The starting design is a nanobody (VHH) of 116 residues, set against a putative bacterial pterin-4-alpha-carbinolamine dehydratase.

Target sequence: MNPLSRSSCEACSAGSKALSAEQCTALLQQLPGWQLSSTDGMAQLSKTYLFSNFSQALAFSNQVGSISEAQNHHPQLVTEWGKVTVRWWTHALAGLHRNDFIMAARTDDLAQHAEGLKSS

Starting design: EVKLVESGGGLVQPGGSLRLSCAASGSTSPLLFMGWYRQTPGKQRDLVADITIFGQTRYGDSVKGRFTISRDNTKNTVYLQMNSLKPEDTAVYYCYGETMIFELYWGQGTQVTVSS

Computed backbone of the complex, before any changes:
């Protein structure tokens, strides 16, 4: 288990500075299949999960939504037939915080339990 | 503060069965994850099985088909039914739980020994 997968998300708050590119690159090494992307100059974490059908994709999206509500930290979720794309970033920072990487690792944890997940 | 109390370990012959239980106290809501890791001397803890608050399960490769995890969210308790036990299943089994705010808790461990 990598360090992010068992890190506490003690402050999913907007009070910190955005991570540097070097910090993001180092953390990304712990997140197989996650990619750094940029939208309108905002750095984001992105991963696409494949499922056997729409019902399973939707169920996964709802479970990610549940942990997002519990943490008061919310991703973009794009749910399609057999596919969910998840993007994390910190809106207040217009970029990435360590909590985004922790939430990405937790998204992977949910995926490892998800019914119908296809190998990437 | 969450406290995890394990029970059900012991000595059993190969091919036998054991049922482990782990009750979480100190939390008014169900935990996000509950499950079991095991450790033999000189090795890292390995996942045995865990179960989400949503009822979805994950198993280590070596126990699939032989072990079954379940939970009762009203009692905040997780159960591990271990069937067809083998000597290689001998280990200290640790209950773990993770809250919805990702606070991780471990039990004290219970010994499972599978031998003639």
């Amino acid at each position: 288990m990598n360090p992010l997968s068992r890190s506490s998300c003690e402050a999913c708050s907007a009070g910190s500075k955005a991570l540097s590119a070097e910090q993001c690159t180092a953390l990304l090494q712990q997140l197989p299949g996650w990619q750094l992307s940029s939208t309108d100059g905002m750095a984001q974490l992105s991963k696409t999960y494949l499922f056997s059908n729409f019902s399973q994709a939707l169920a996964f999206s709802n479970q990610v939504g549940s942990i997002s509500e519990a943490q008061n930290h919310h991703p973009q979720l794009v749910t399609e037939w057999g596919k969910v794309t998840v993007r994390w970033w910190t809106h207040a920072l217009a970029g990435l915080h360590r909590n985004d990487f922790i939430m990405a690792a937790r998204t992977d944890d949910l995926a490892q339990h998800a019914e119908g997940l296809k190998s990437s | 503060e969450v406290k995890l109390v394990e029970s059900g370990g012991g000595l059993v012959q190969p091919g036998g069965s054991l049922r482990l239980s782990c009750a979480a106290s100190g939390s008014t809501s169900p935990l996000l994850f509950m499950g079991w890791y095991r450790q033999t001397p000189g090795k890292q803890r390995d996942l045995v099985a865990d179960i989400t608050i949503f009822g979805q399960t994950r198993y280590g490769d070596s126990v699939k088909g032989r072990f079954t995890i379940s939970r009762d969210n009203t009692k905040n308790t997780v159960y591990l039914q271990m069937n067809s036990l083998k000597p290689e299943d001998t280990a200290v089994y640790y209950c773990y739980g993770e809250t919805m705010i990702f606070e991780l808790y471990w039990g004290q461990g219970t010994q499972v020994t599978v031998s003639s």

Residues are numbered sequentially along each chain, without an antibody numbering scheme. Every structure here is predicted, and every effect comes from comparing computed interfaces, with nothing measured.

The binder sits on a mostly helical surface. Its CDR1 reaches the target's I67, D109 and H113. CDR2 spans the target's Q63, S66, Q112 and H113, with binder D50 hydrogen-bonding to H113 and T52 resting against it. In CDR3, E98 forms a salt bridge with target R106, while M100 and F102 lie around target I67 and Q71. Each step changes the best design so far.

## Step 1: F102Q

The binder's F102, in CDR3, touches target C9, I67, Q71, M103 and R106 and makes a backbone hydrogen bond to S8. The F102Q mutant is expected to bind the target less avidly than the starting design. It has no reliable predicted placement. A flexible, polar amide is probably a poor substitute for a ring among these partly nonpolar neighbors.

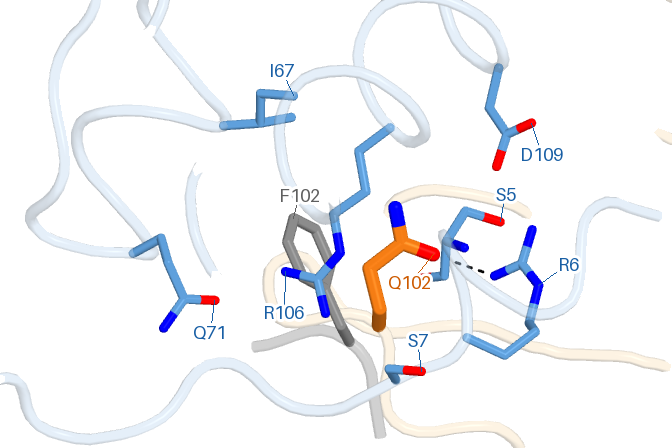
F102Q, with the old side chain in gray, the new one in orange and target residues, including I67, Q71 and R106, in blue. Throughout, dashed lines are the polar contacts of just the one model drawn; a bond that most other predictions lack is treated as absent in the text.

## Step 2: M100R

M100, also in CDR3, lies against target I67 and A70, with a backbone hydrogen bond to Q71. Relative to the best design so far, M100R is predicted to bind worse. The complex becomes uncertain, plausibly because arginine brings a charge to a small hydrophobic patch.

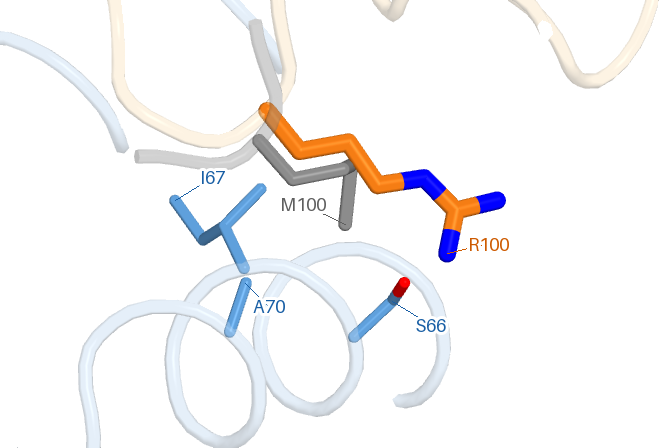
M100R beside target S66, I67 and A70.

## Step 3: F54L

F54, in CDR2, rests on target Q63 and S66. If the binder is given F54L, it is expected to bind the target worse. No dependable pose emerges. Leucine is still hydrophobic, so the loss may lie in the broad, flat face that the ring offers the helix.

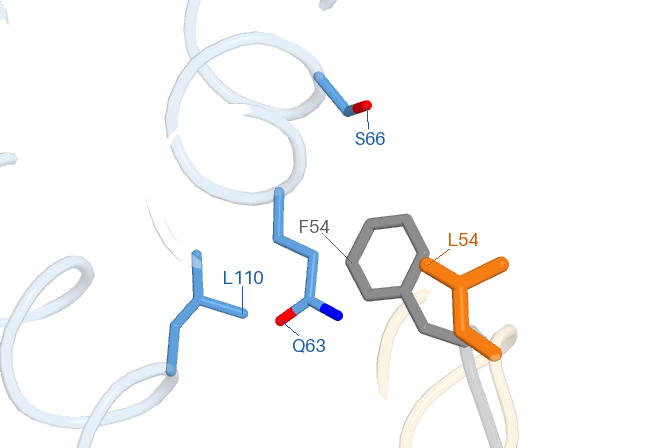
F54L laid onto the earlier design's pose, near target Q63, S66 and L110.

## Step 4: Q56Y+R58K

In CDR2, Q56 hydrogen-bonds to target Q63 and R58 to target Q112, and both touch H113. With Q56Y+R58K, the predicted hold of the binder on the target is about unchanged, and the pair is not kept. Y56 meets Q63, H113 and E115 but lacks the hydrogen bond, while K58 keeps arginine's contacts. Added surface may offset the lost bond, though the two changes cannot be separated here.

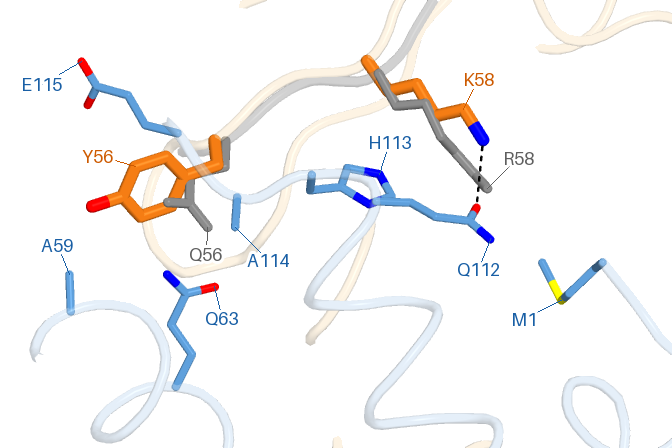
Q56Y+R58K with target Q63, Q112, H113 and E115.

## Step 5: F54I

Isoleucine replaces the binder ring that covers target Q63 and S66. Relative to the best design so far, F54I is predicted to disfavor complex formation. As with leucine, the binder cannot be placed with confidence, which suggests that a smaller aliphatic side chain is insufficient however it branches.

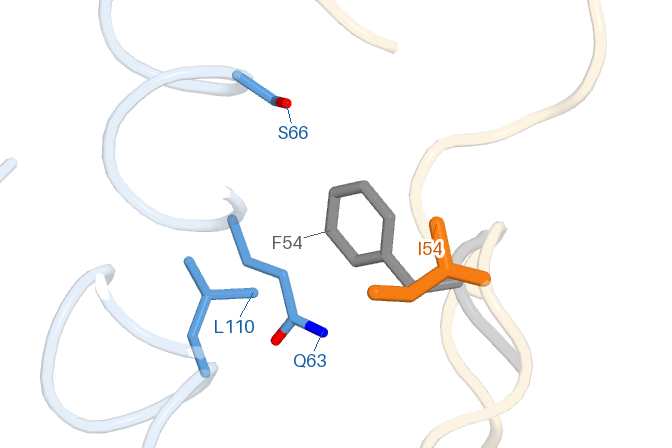
F54I overlaid on the earlier design's pose, with target Q63, S66 and L110.

## Step 6: F102T

This change concerns the CDR3 ring lodged between the target's S8–C9 loop and its helical residues I67, Q71, M103 and R106. The binder is modified through F102T, and its predicted affinity falls. Its position on the target is left unresolved. Threonine is probably too short and polar to bridge loop and helices.

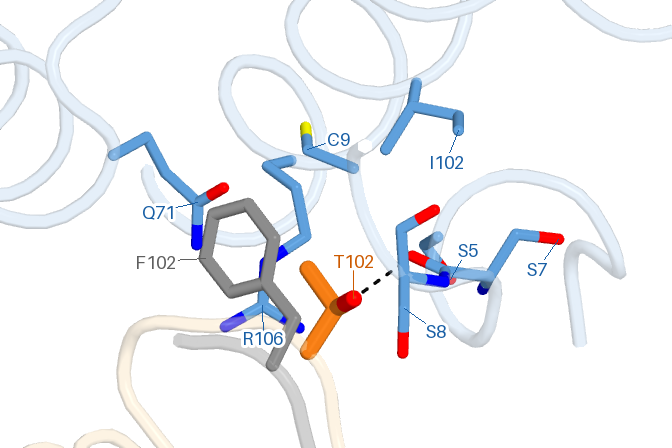
F102T near target S8, C9, Q71 and R106.

## Step 7: F102V+L104I

Binder F102 touches the target around Q71, M103 and R106, whereas nearby L104 has no persistent contact. The F102V+L104I mutant is expected to bind less avidly than the best design so far. There is no trustworthy pose to inspect. Losing the ring is the likelier cause, given the earlier changes at 102, but L104I may contribute.

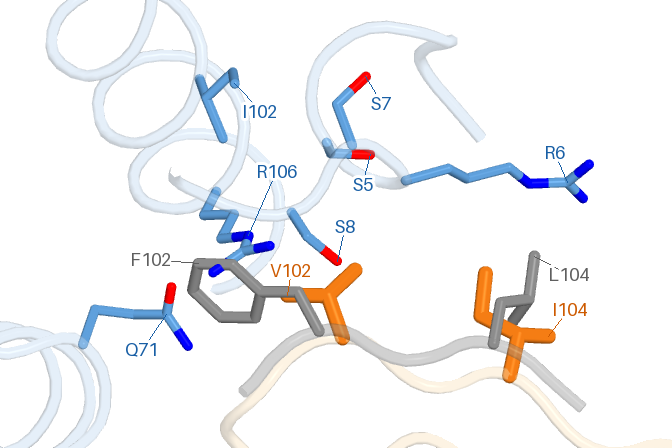
F102V+L104I with target S7, S8, Q71 and R106.

## Step 8: F102P

Proline takes the place of binder F102, with its side-chain contacts and its backbone hydrogen bond to target S8. Relative to the best design so far, F102P is predicted to bind worse. The placement is again unclear. Proline removes the aromatic surface, as the other replacements do, and may also distort the loop by restricting the backbone and removing its NH.

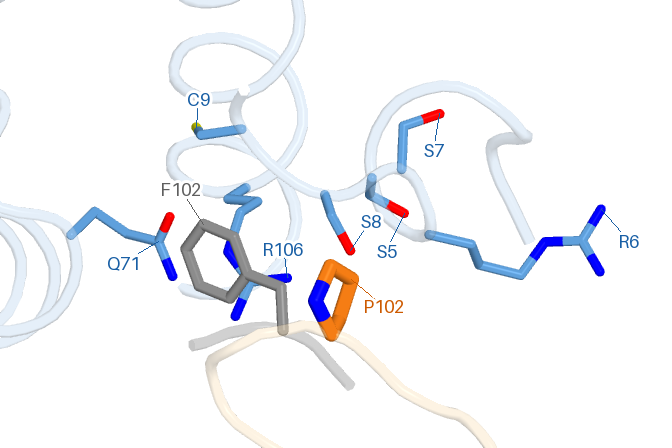
F102P beside target S8, C9, Q71 and R106.

## Step 9: Y96I

Y96, at the base of the binder's CDR3, makes no lasting contact with the target. If the binder is given Y96I, it is expected to bind worse. The prediction settles on no convincing arrangement. Target contacts do not explain this; the tyrosine may help support the loop.

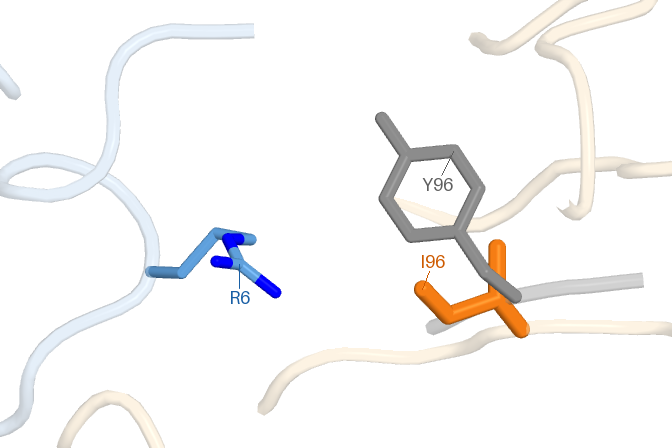
Y96I with target R6.

## Step 10: R58S

Binder R58 hydrogen-bonds to target Q112 and leans on H113. With R58S, the modelled hold on the target loosens, and no clear pose remains. Serine is probably too short to span the gap, whereas lysine reaches both residues in step 4.

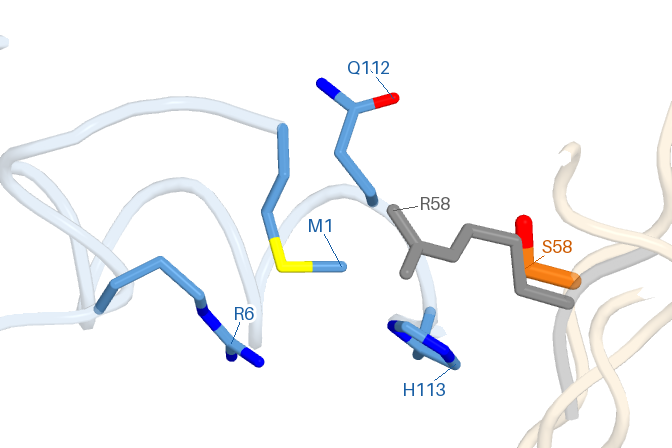
R58S near target Q112 and H113.

## Step 11: L32T

L32, in CDR1, sits against target I67. Relative to the best design so far, L32T seems to disfavor formation of the modelled complex. The binder's placement becomes doubtful. A shorter, more polar side chain presumably covers the hydrophobic isoleucine less well.

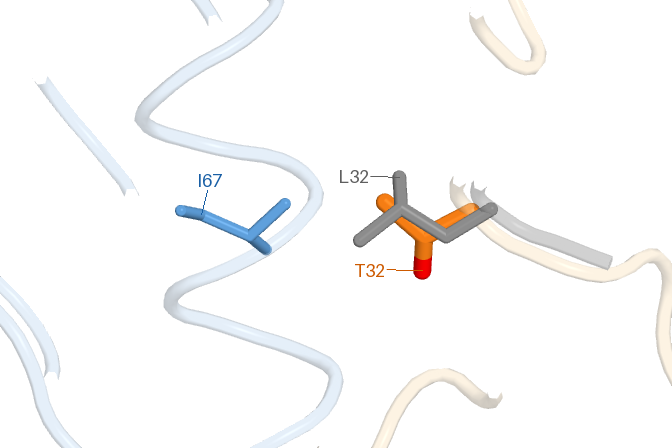
L32T beside target I67.

## Step 12: Q56N+R58K

Binder Q56 and R58 both touch target H113 and hydrogen-bond to Q63 and Q112, respectively. The binder is modified through Q56N+R58K, and its predicted affinity rises sharply. This becomes the best design so far.

N56 and K58 keep the same partners and hydrogen bonds, so the contacts alone do not explain the gain. Step 4 also carries K58, which shows that asparagine suits position 56 much better than tyrosine in this setting. A short amide may reach Q63 with less flexibility to lose. Neither change is tested alone against the start, so the gain belongs to the pair.

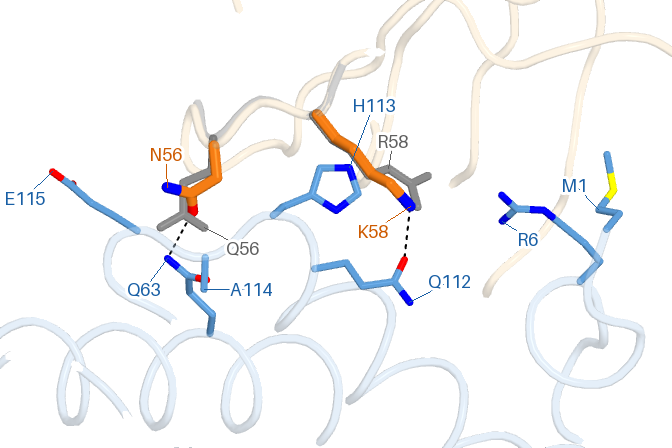
Q56N+R58K with target Q63, Q112, H113 and E115.

## Step 13: N56Y+F102L

Binder N56 hydrogen-bonds to target Q63 and touches H113. F102 now lies against target S8, Q71, M103 and R106, keeping its backbone bond to S8. The N56Y+F102L mutant is expected to bind far less avidly than the best design so far.

No credible pose is found. N56Y alone would recreate the step 4 design, so it could account for much of the drop. That design still has a defined pose, however, which suggests that leucine cannot stand in for the ring at 102.

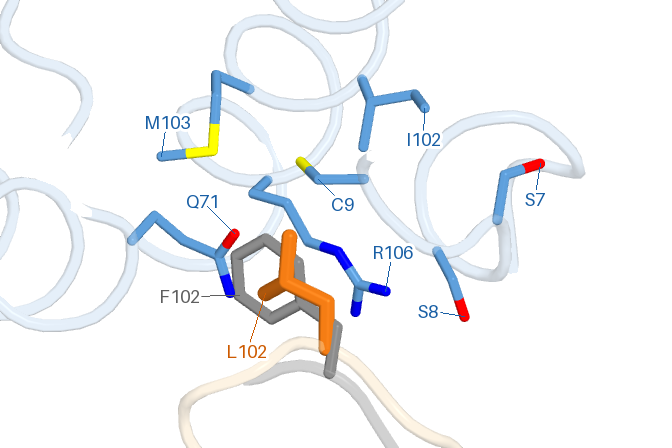
The F102L change among target S8, Q71, M103 and R106.

## Step 14: F54W

Binder F54 still rests on target Q63 and S66. Relative to the best design so far, F54W is predicted to bind better, and it is carried forward. W54 keeps both contacts and extends to target L110. Together with the leucine and isoleucine results, this suggests that the site rewards a broad aromatic face.

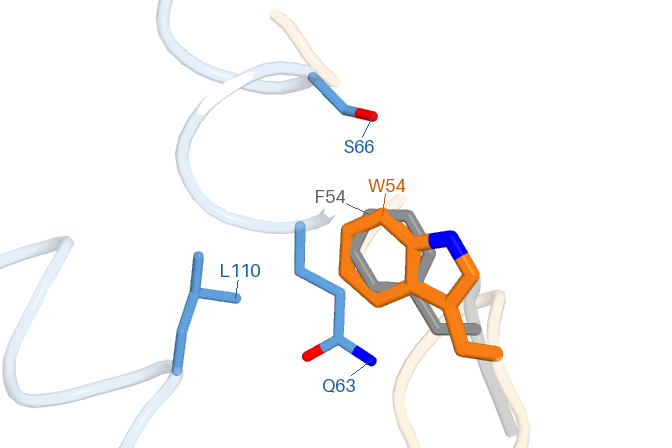
F54W with target Q63, S66 and L110.

## Step 15: N56R

Binder N56 bonds to target Q63 and lies beside H113. If the binder is given N56R, it is expected to bind the target much worse. R56 still touches H113 and gains a salt bridge with target E115, but loses Q63. An exposed ion pair on a long, flexible side chain apparently cannot replace the compact amide's fit.

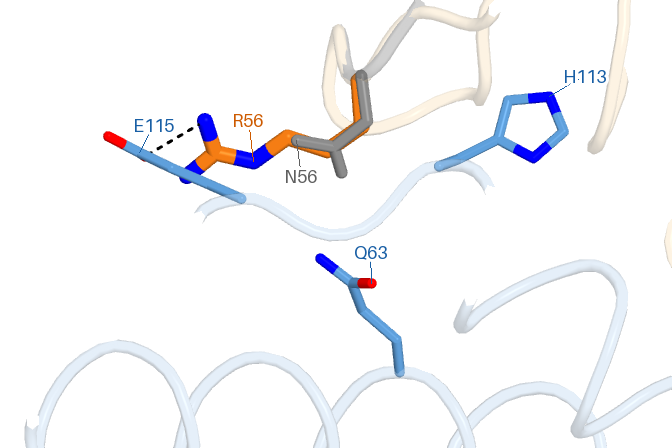
N56R with target Q63, H113 and E115.

## Step 16: I101V

I101, in CDR3, only grazes target S8, A70 and Q71. With I101V, the computed hold on the target is essentially unchanged, and isoleucine stays. Valine brushes the same residues just as lightly, so the missing methyl group probably adds little to the interface.

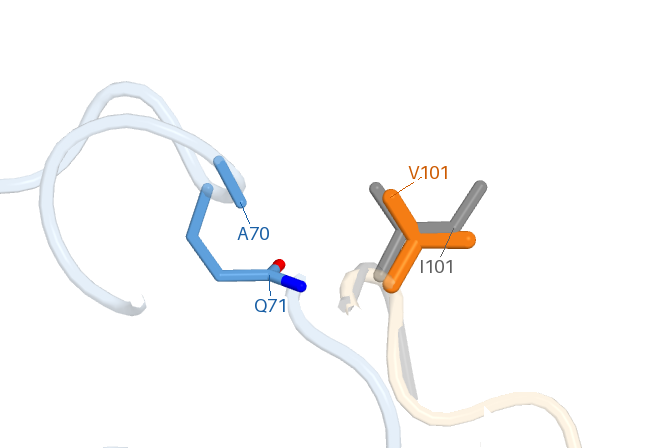
I101V near target A70 and Q71.

## Step 17: N56Y

Tyrosine, now as a single change, replaces the binder asparagine that bonds to target Q63 and touches H113. Relative to the best design so far, N56Y is predicted to disfavor complex formation. Y56 contacts Q63, H113 and E115 without the hydrogen bond. Like arginine, it gains E115 yet fares worse, suggesting that a compact partner for Q63 matters more than reach.

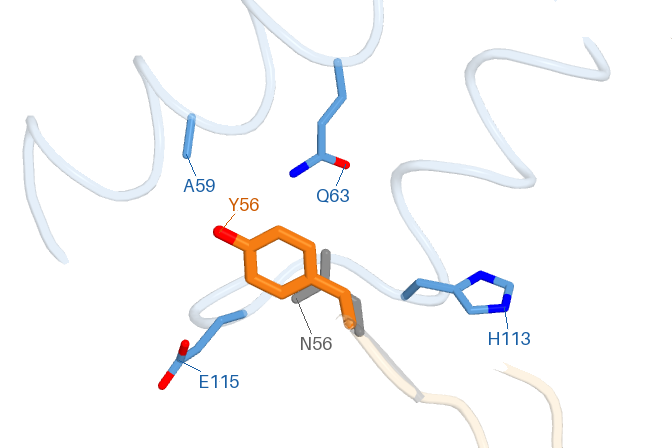
N56Y with target A59, Q63, H113 and E115.

## Step 18: F33Y

F33, in CDR1, lies against target D109 and H113. The binder is modified through F33Y, and its predicted affinity rises, so the change is kept. Y33 retains H113, loses D109 and shows no new hydrogen bond, which leaves the gain unexplained by contacts. The hydroxyl may simply suit these polar surroundings better.

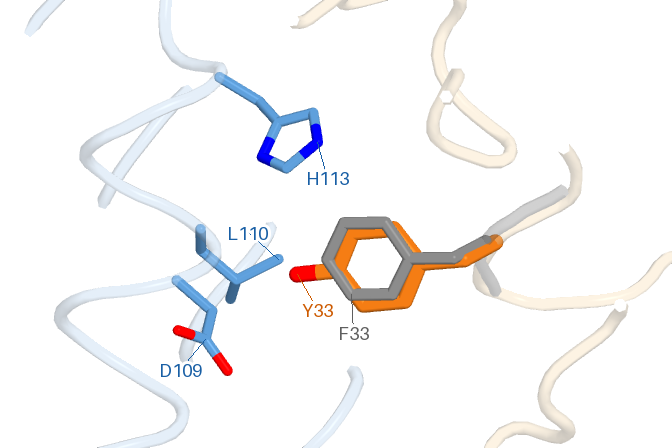
F33Y with target D109, L110 and H113.

## The resulting design

The best design overall carries F33Y+F54W+Q56N+R58K. It is predicted to bind far better than the start, with a confidently modelled interface.

Final design: EVKLVESGGGLVQPGGSLRLSCAASGSTSPLLYMGWYRQTPGKQRDLVADITIWGNTKYGDSVKGRFTISRDNTKNTVYLQMNSLKPEDTAVYYCYGETMIFELYWGQGTQVTVSS

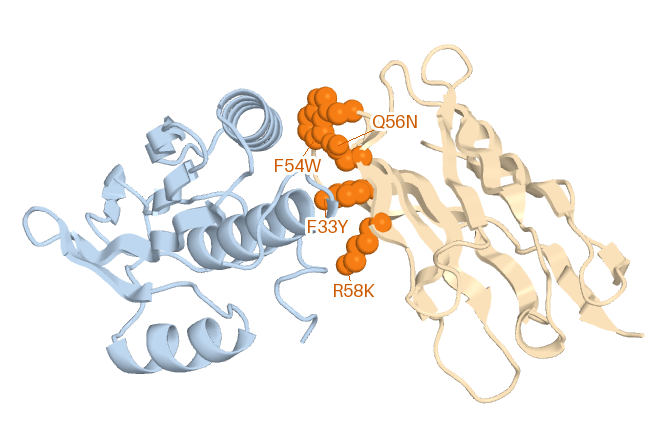
The whole final complex, with the target in pale blue, the binder in pale orange and the side chains that differ from the start as orange spheres.

## What this target wants

The predictions favor a binder that surrounds target H113, here with Y33, D50, T52, N56 and K58. Position 56 does best with a short amide that hydrogen-bonds to target Q63. Position 58 appears to need a long side chain, such as lysine or arginine, that reaches target Q112. At 33, tyrosine is preferred to phenylalanine.

Along the target helix from Q63 to Q71, they favor aromatic and hydrophobic cover from the binder: tryptophan at 54 over Q63 and S66, leucine at 32 on I67, and methionine at 100 across S66, I67 and A70. The tryptophan's contact with target L110 does not persist in the final complex, so it is a weak basis for design. Binder F102, between the target's S8 loop and Q71, M103 and R106, is preferred to every replacement tried. Binder D50, T52 and E98, with its salt bridge to target R106, are never varied, so their importance is untested.

The predictions argue against smaller aliphatic residues at binder position 54, nonaromatic ones at 102, arginine at 100, threonine at 32, serine at 58, and bulky side chains at 56 that reach for target E115 at the cost of the bond to Q63. Position 101 tolerates valine, but a lack of target contact does not make a position safe to change, as Y96I shows.